Antibody variants against organic hydroperoxide resistance protein

Target, organic hydroperoxide resistance protein from Alphaproteobacteria (residues unprefixed): MRSRTAPYQTQVTALGGRSGAAASADGRLKLRLDGPRDPAGKGTNPEQLFAAAYAACFLSSLQRVARDEGVELAADSNVTASVGLGERLSVLLSVDLPGVAEEEAARLAAAAHRICPYSRAIRGNVEVRLSVA

Starting antibody Fv (heavy chain prefixed H: and light chain L:, each numbered sequentially): VH: EVQLVQSGAEVKKPGSSVKVSCKASGYTFKYYDISWVRQAPGQGLEWMGEILAYYGTTYYAQKFQGRVTITADESTSTAYMELSSLRSEDTAVYYCAREKDNDPNLAYWGQGTLVTVSS VL: NFMLTQPHSVSESPGKTVTISCTRSSGSFRFYYVQWYQQRPGSAPTTVIYRNSSRPSGVPDRFSGSIDSSSNSASLTISGLKTEDEADYYCQSYDNSTYAMVFGGGTKLTVL

All structures and binding effects here are computed predictions, not experimental measurements.

1. Problem: The starting design is the first template. What does H:Y55L in CDR-H2 do to it? Solution: Predicted affinity stays about the same, and the template is kept. Leucine still rests against the target's Ile115, but loses tyrosine's packing on Arg64 and hydrogen bond to the Ile115 backbone. Elsewhere, a salt bridge forms between H:Glu50 and Arg120 while one between H:Lys30 and Asp68 breaks.

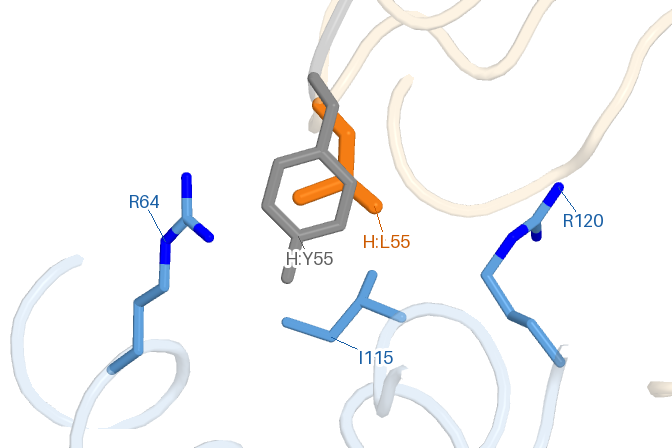
H:Y55L, with the old side chain gray, the new one orange, and target residues Arg64, Ile115 and Arg120 blue. These views use one predicted model apiece and draw its polar contacts as dashes; a bond that most other predictions lack is treated as absent in the text.

2. Problem: What follows when H:D33Q removes a negative charge from CDR-H1? Solution: The mutant ranks level with the template and is not adopted. Aspartate's salt bridges to Arg120 and Arg123 give way to a hydrogen bond from glutamine to Arg114, and H:Lys30 now packs against Asp68. A neutral polar side chain apparently suffices here.

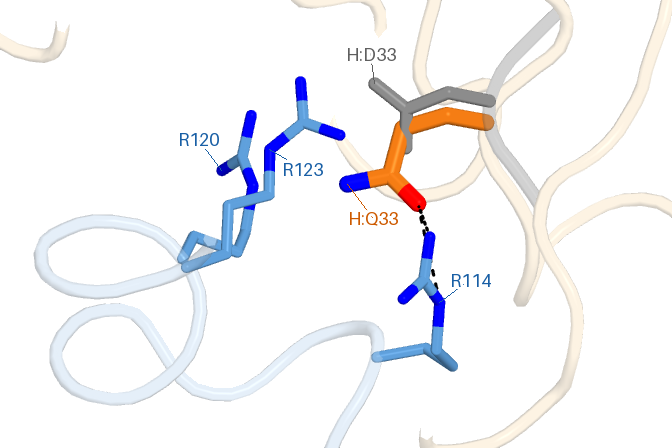
H:D33Q beside target residues Arg114, Arg120 and Arg123.

3. Problem: How do H:Y32F in CDR-H1 and L:Y94I in CDR-L3 fare together? Solution: Predicted binding is essentially unchanged, so the template stays. Phenylalanine lies against Arg114 as tyrosine does, suggesting that this contact needs no hydroxyl. Isoleucine gives up tyrosine's hydrogen bond and packing with Arg123, and only grazes Arg123 and Gly124.

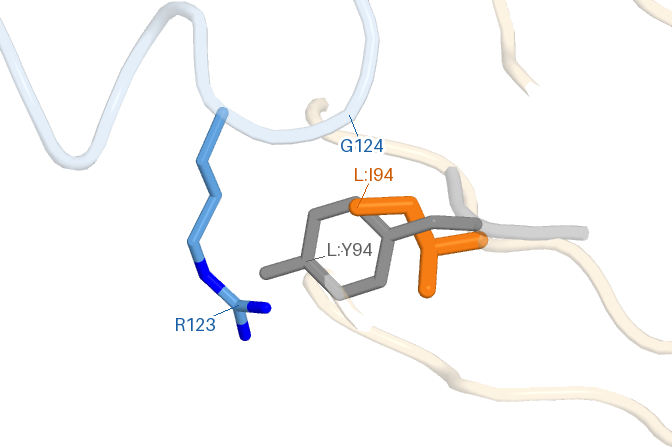
L:Y94I with the target's Arg123 and Gly124.

4. Problem: What if the same CDR-H1 tyrosine becomes lysine, in H:Y32K? Solution: Predicted affinity decreases sharply, and the change is dropped. The mutant cannot be placed reliably on the target, so its contacts are unknown. A likely cause is that a ring lying against Arg114 is replaced by a charge that repels it.

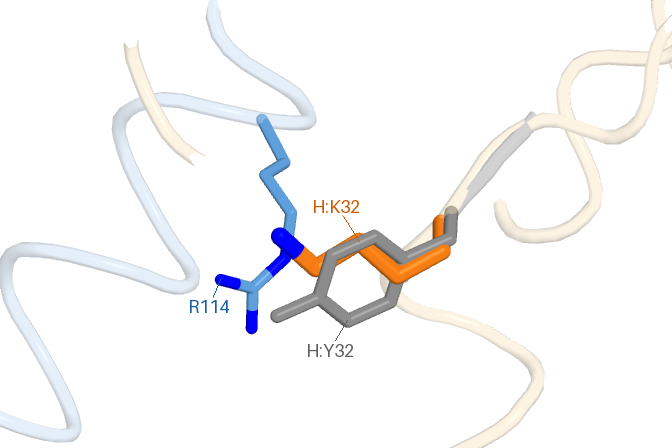
H:Y32K and the target's Arg114.

5. Problem: What comes of removing a hydroxyl from CDR-L1 with L:Y33F? Solution: The modelled interaction gets stronger, and this mutant becomes the template. Phenylalanine keeps the packing against Arg88, Gly124 and Asn125 and the main-chain hydrogen bond with Gly124. It also reaches Val126 and Glu127, while L:Arg51 gains contact with Glu127. The less polar ring seems to settle more fully along this target loop.

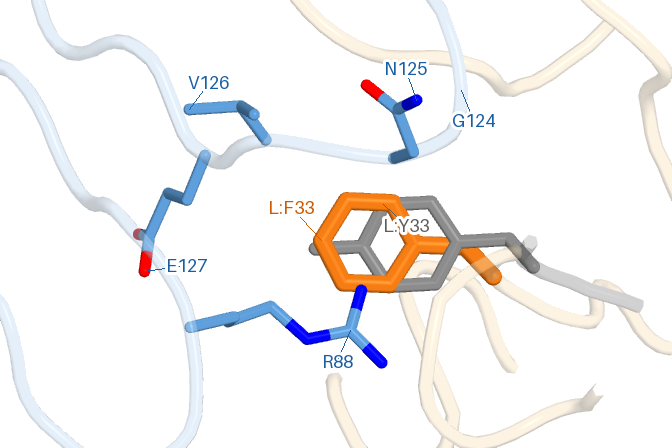
L:Y33F among target residues Arg88, Gly124, Asn125, Val126 and Glu127.

6. Problem: How does H:E99Y in CDR-H3 compare with the template? Solution: It ranks lower and is set aside. Glutamate forms salt bridges with Arg114 and Arg123, whereas tyrosine merely leans on Arg123. The bridge from H:Asp33 to Arg114 also goes, as does the hydrogen bond from H:Tyr55 to the Ile115 backbone. Ring packing appears a poor substitute for charge pairing here.

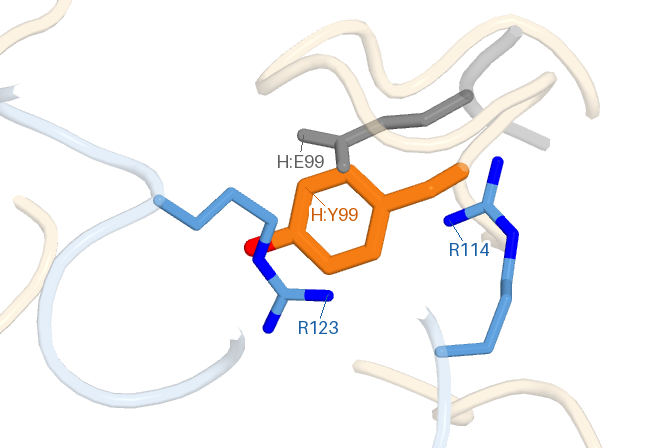
H:E99Y near target residues Arg114 and Arg123.

7. Problem: What is the effect of H:Y31K in CDR-H1? Solution: The change is expected to reduce affinity greatly and is not kept. Tyrosine packs against the helical residues Val65, Glu69 and Ala111 and hydrogen-bonds to Glu69. The mutant yields no dependable bound structure. Lysine could in principle pair with Glu69, but probably cannot replace the ring's broad surface.

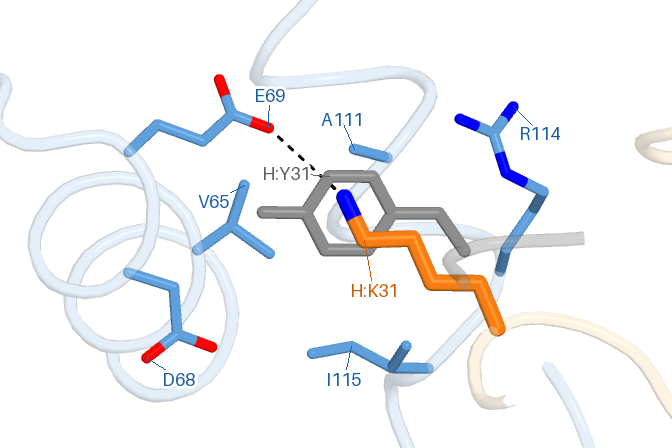
H:Y31K with target residues including Val65, Glu69 and Ala111.

8. Problem: What happens when H:D33K reverses a charge in CDR-H1? Solution: Predicted binding is much weaker, and the template stands. In this template, aspartate pairs with Arg114, Arg120 and Arg123. Lysine packs against Arg123 but brings its positive charge close to both Arg120 and Arg123. H:Glu99 also loses its bridge to Arg114, and L:Arg51 its packing with Glu127. Since glutamine is tolerated, repulsion is a likelier cause than the missing acid.

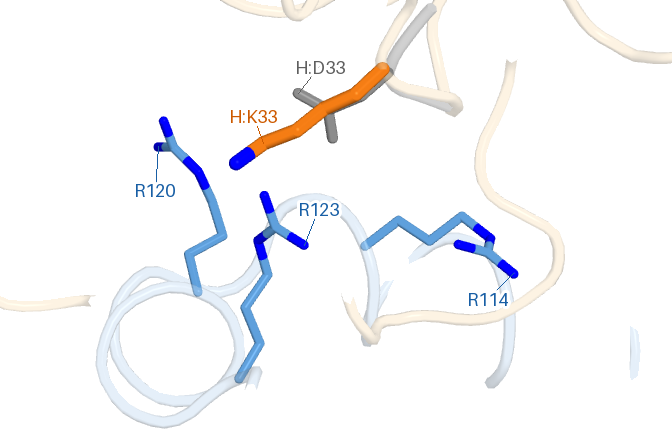
H:D33K and the target's Arg114, Arg120 and Arg123.

9. Problem: What results from combining H:Y31L in CDR-H1 with H:Y54N in CDR-H2? Solution: The mutant ranks far lower, and neither change is retained. In the template, H:Tyr31 covers Val65, Glu69 and Ala111, while H:Tyr54 meets Arg64 and Ile115 and hydrogen-bonds to Asp68. The mutant's position on the target is uncertain. Smaller side chains may leave these helices poorly covered, but the cost cannot be assigned to either change.

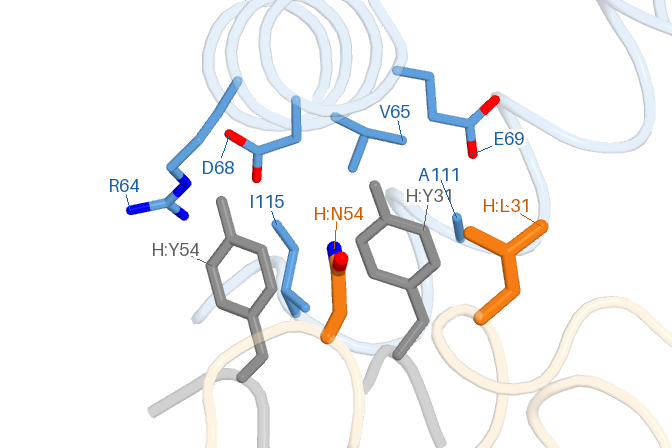
H:Y31L and H:Y54N with target residues Arg64, Val65, Asp68, Glu69, Ala111 and Ile115.

10. Problem: What do L:Y32N in CDR-L1 and L:Y99N in CDR-L3 do as a pair? Solution: Predicted affinity increases, and both changes enter the template. Like the tyrosine it replaces, L:Asn32 only brushes Arg88, Gly124 and Asn125. L:Tyr99 skims Arg120 and Ala121, while L:Asn99 makes no lasting contact. The benefit may be indirect, since H:Glu50 gains a salt bridge to Arg120 and L:Asn96 a hydrogen bond to Asn125. Neither change can be credited alone.

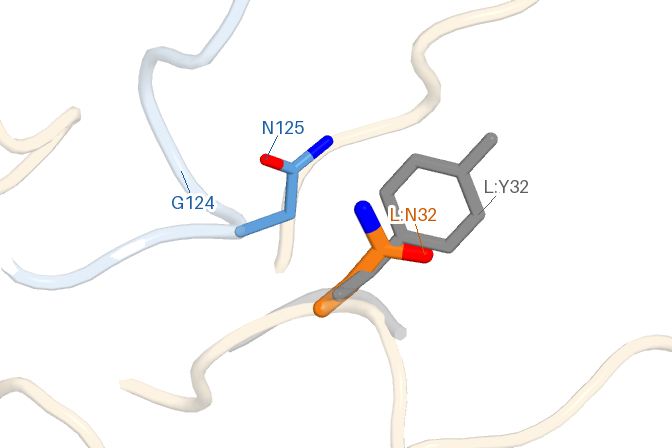
L:Y32N beside target residues Gly124 and Asn125.

11. Problem: How does the template respond to L:F29I with L:F31R, both in CDR-L1? Solution: The modelled interaction holds steady, and the pair is left out. The backbone of L:Phe29 hydrogen-bonds to Arg88, but isoleucine has no consistent target contact. L:Arg31 stays at the fringe, as the phenylalanine does, lightly touching Arg88 and Asn125. Neither ring appears essential.

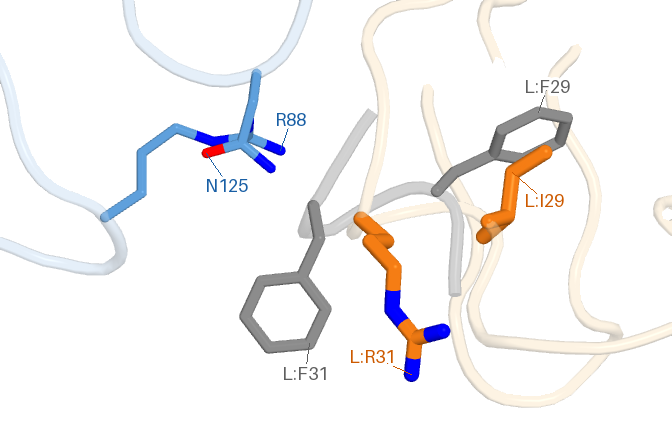
L:F29I and L:F31R with the target's Arg88 and Asn125.

12. Problem: What does lengthening the CDR-H1 acid with H:D33E do? Solution: Predicted affinity hardly moves, so aspartate remains. It bridges to Arg114 and Arg120 in the current template, and glutamate reaches Arg123 as well. H:Tyr55 gains a hydrogen bond to Arg64, but H:Tyr54 loses its hold on that residue and H:Glu50 its bridge to Arg120. These shifts plausibly cancel.

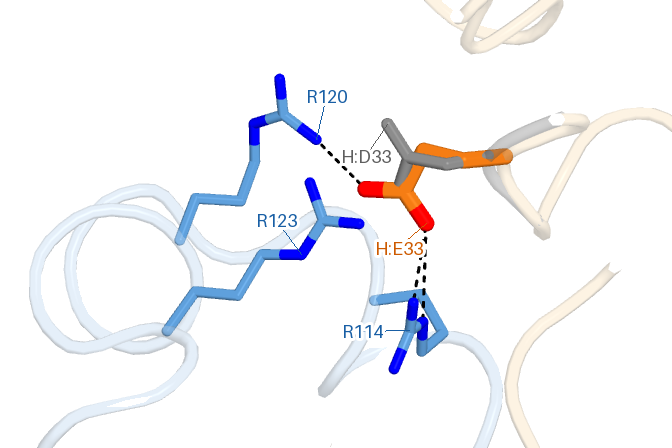
H:D33E among target residues Arg114, Arg120 and Arg123.

13. Problem: What about a larger ring in CDR-L1, through L:F31W? Solution: The mutant ranks about the same, leaving the template in place. Phenylalanine makes only glancing contact with Arg88, Gly124 and Asn125, and tryptophan just adds a similar touch on Glu87. The extra surface seems to go largely unused.

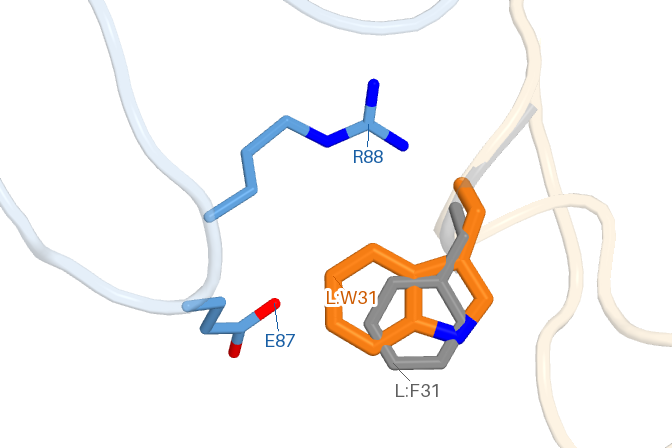
L:F31W near the target's Glu87 and Arg88.

14. Problem: What follows from H:P104G in CDR-H3? Solution: This change is expected to enhance affinity and joins the template. Proline packs against Arg123 and Gly124, whereas glycine scarcely meets Gly124. However, H:Asp33 gains a salt bridge to Arg123, H:Glu99 packs against Arg114 and H:Asn102 against Arg123, although L:Asn96 loses its hydrogen bond to Asn125. A small, flexible residue may let its neighbors fit more closely.

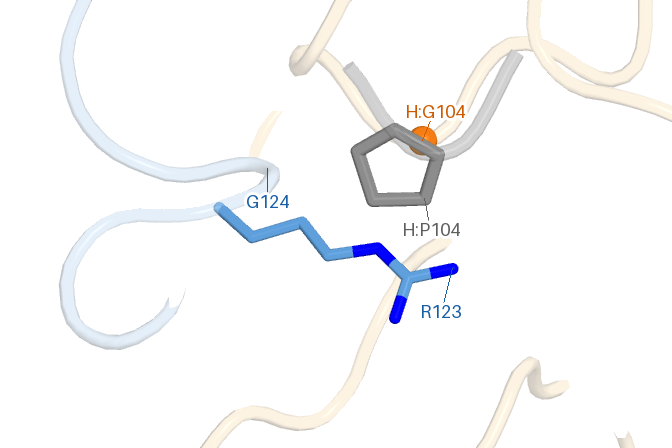
H:P104G beside target residues Arg123 and Gly124.

15. Problem: How do H:Y54K in CDR-H2 and L:Y94G in CDR-L3 perform together? Solution: The modelled interaction gets far weaker, and both are discarded. The template's H:Tyr54 packs against Arg64, Asp68 and Ile115 and hydrogen-bonds to Asp68, while L:Tyr94 holds Arg123 by packing and a hydrogen bond. No trustworthy complex emerges for the mutant. The tolerance of L:Y94I in mutant 3 casts suspicion on H:Y54K, but glycine removes the whole side chain, so either could be responsible.

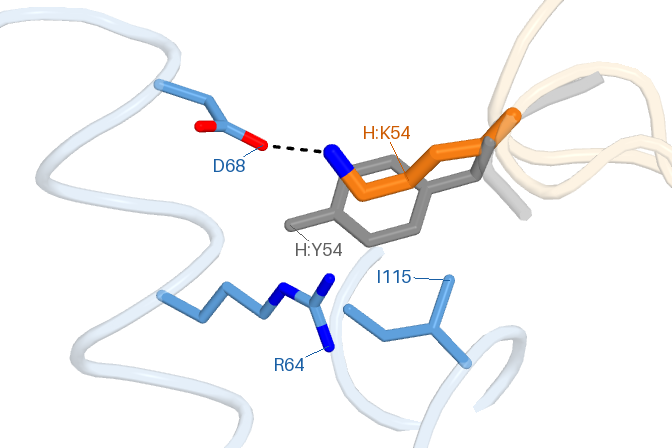
H:Y54K with target residues Arg64, Asp68 and Ile115.

16. Problem: What does H:L52Y do in CDR-H2? Solution: Predicted binding is weaker, so leucine stays. Tyrosine preserves leucine's packing against Arg120, adds Ile115, and hydrogen-bonds to the backbones of Arg114 and Ile115. H:Lys30 also gains a salt bridge to Asp68, and L:Asn96 a hydrogen bond to Asn125. These added contacts do not explain the decline.

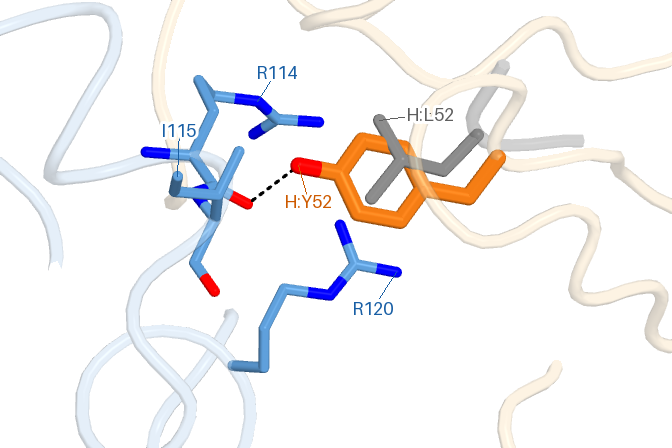
H:L52Y and the target's Arg114, Ile115 and Arg120.

17. Problem: What happens when H:G104H puts histidine into CDR-H3? Solution: Predicted affinity decreases steeply, and glycine is retained. Where glycine only grazes Gly124, histidine packs against Arg123 and hydrogen-bonds to its backbone. Yet H:Glu99 loses its packing and salt bridge with Arg114, and H:Asn102 trades a hydrogen bond to the Ser119 backbone for one to the His113 backbone. Bulk here probably disturbs more valuable contacts nearby.

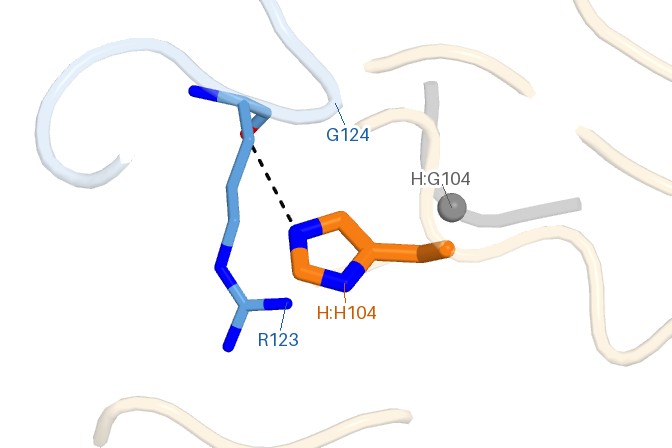
H:G104H near target residues Arg123 and Gly124.

The best design is mutant 14, which carries L:Y33F, L:Y32N, L:Y99N and H:P104G. It ranks far higher than the starting design, and its interface is predicted with confidence.

Final sequence: VH: EVQLVQSGAEVKKPGSSVKVSCKASGYTFKYYDISWVRQAPGQGLEWMGEILAYYGTTYYAQKFQGRVTITADESTSTAYMELSSLRSEDTAVYYCAREKDNDGNLAYWGQGTLVTVSS VL: NFMLTQPHSVSESPGKTVTISCTRSSGSFRFNFVQWYQQRPGSAPTTVIYRNSSRPSGVPDRFSGSIDSSSNSASLTISGLKTEDEADYYCQSYDNSTNAMVFGGGTKLTVL

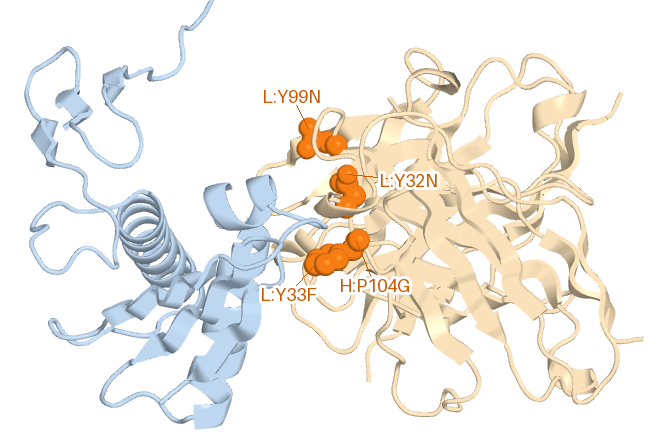
The whole final complex, with the target pale blue, the binder pale orange, and side chains that differ from the start as orange spheres.

Against this target, the predictions favor acidic side chains facing Arg114, Arg120 and Arg123, supplied by H:Asp33, H:Glu50 and H:Glu99. H:Asp33 can give way to glutamate or glutamine, whereas tyrosine in place of H:Glu99 ranks lower. On the target helices they favor aromatic rings at H:Tyr31, H:Tyr32 and probably H:Tyr54, which is changed only in pairs, while H:Tyr55 tolerates leucine. Along the target loop from Arg123 to Glu127, they prefer the nonpolar ring of L:Phe33 and the small H:Gly104, with H:Asn102 and L:Asn96 hydrogen-bonding to the target backbone.

The predictions argue against lysine in place of H:Tyr31, H:Tyr32 or H:Asp33, and against bulky rings in place of H:Leu52 or H:Gly104, even when those rings make new contacts of their own.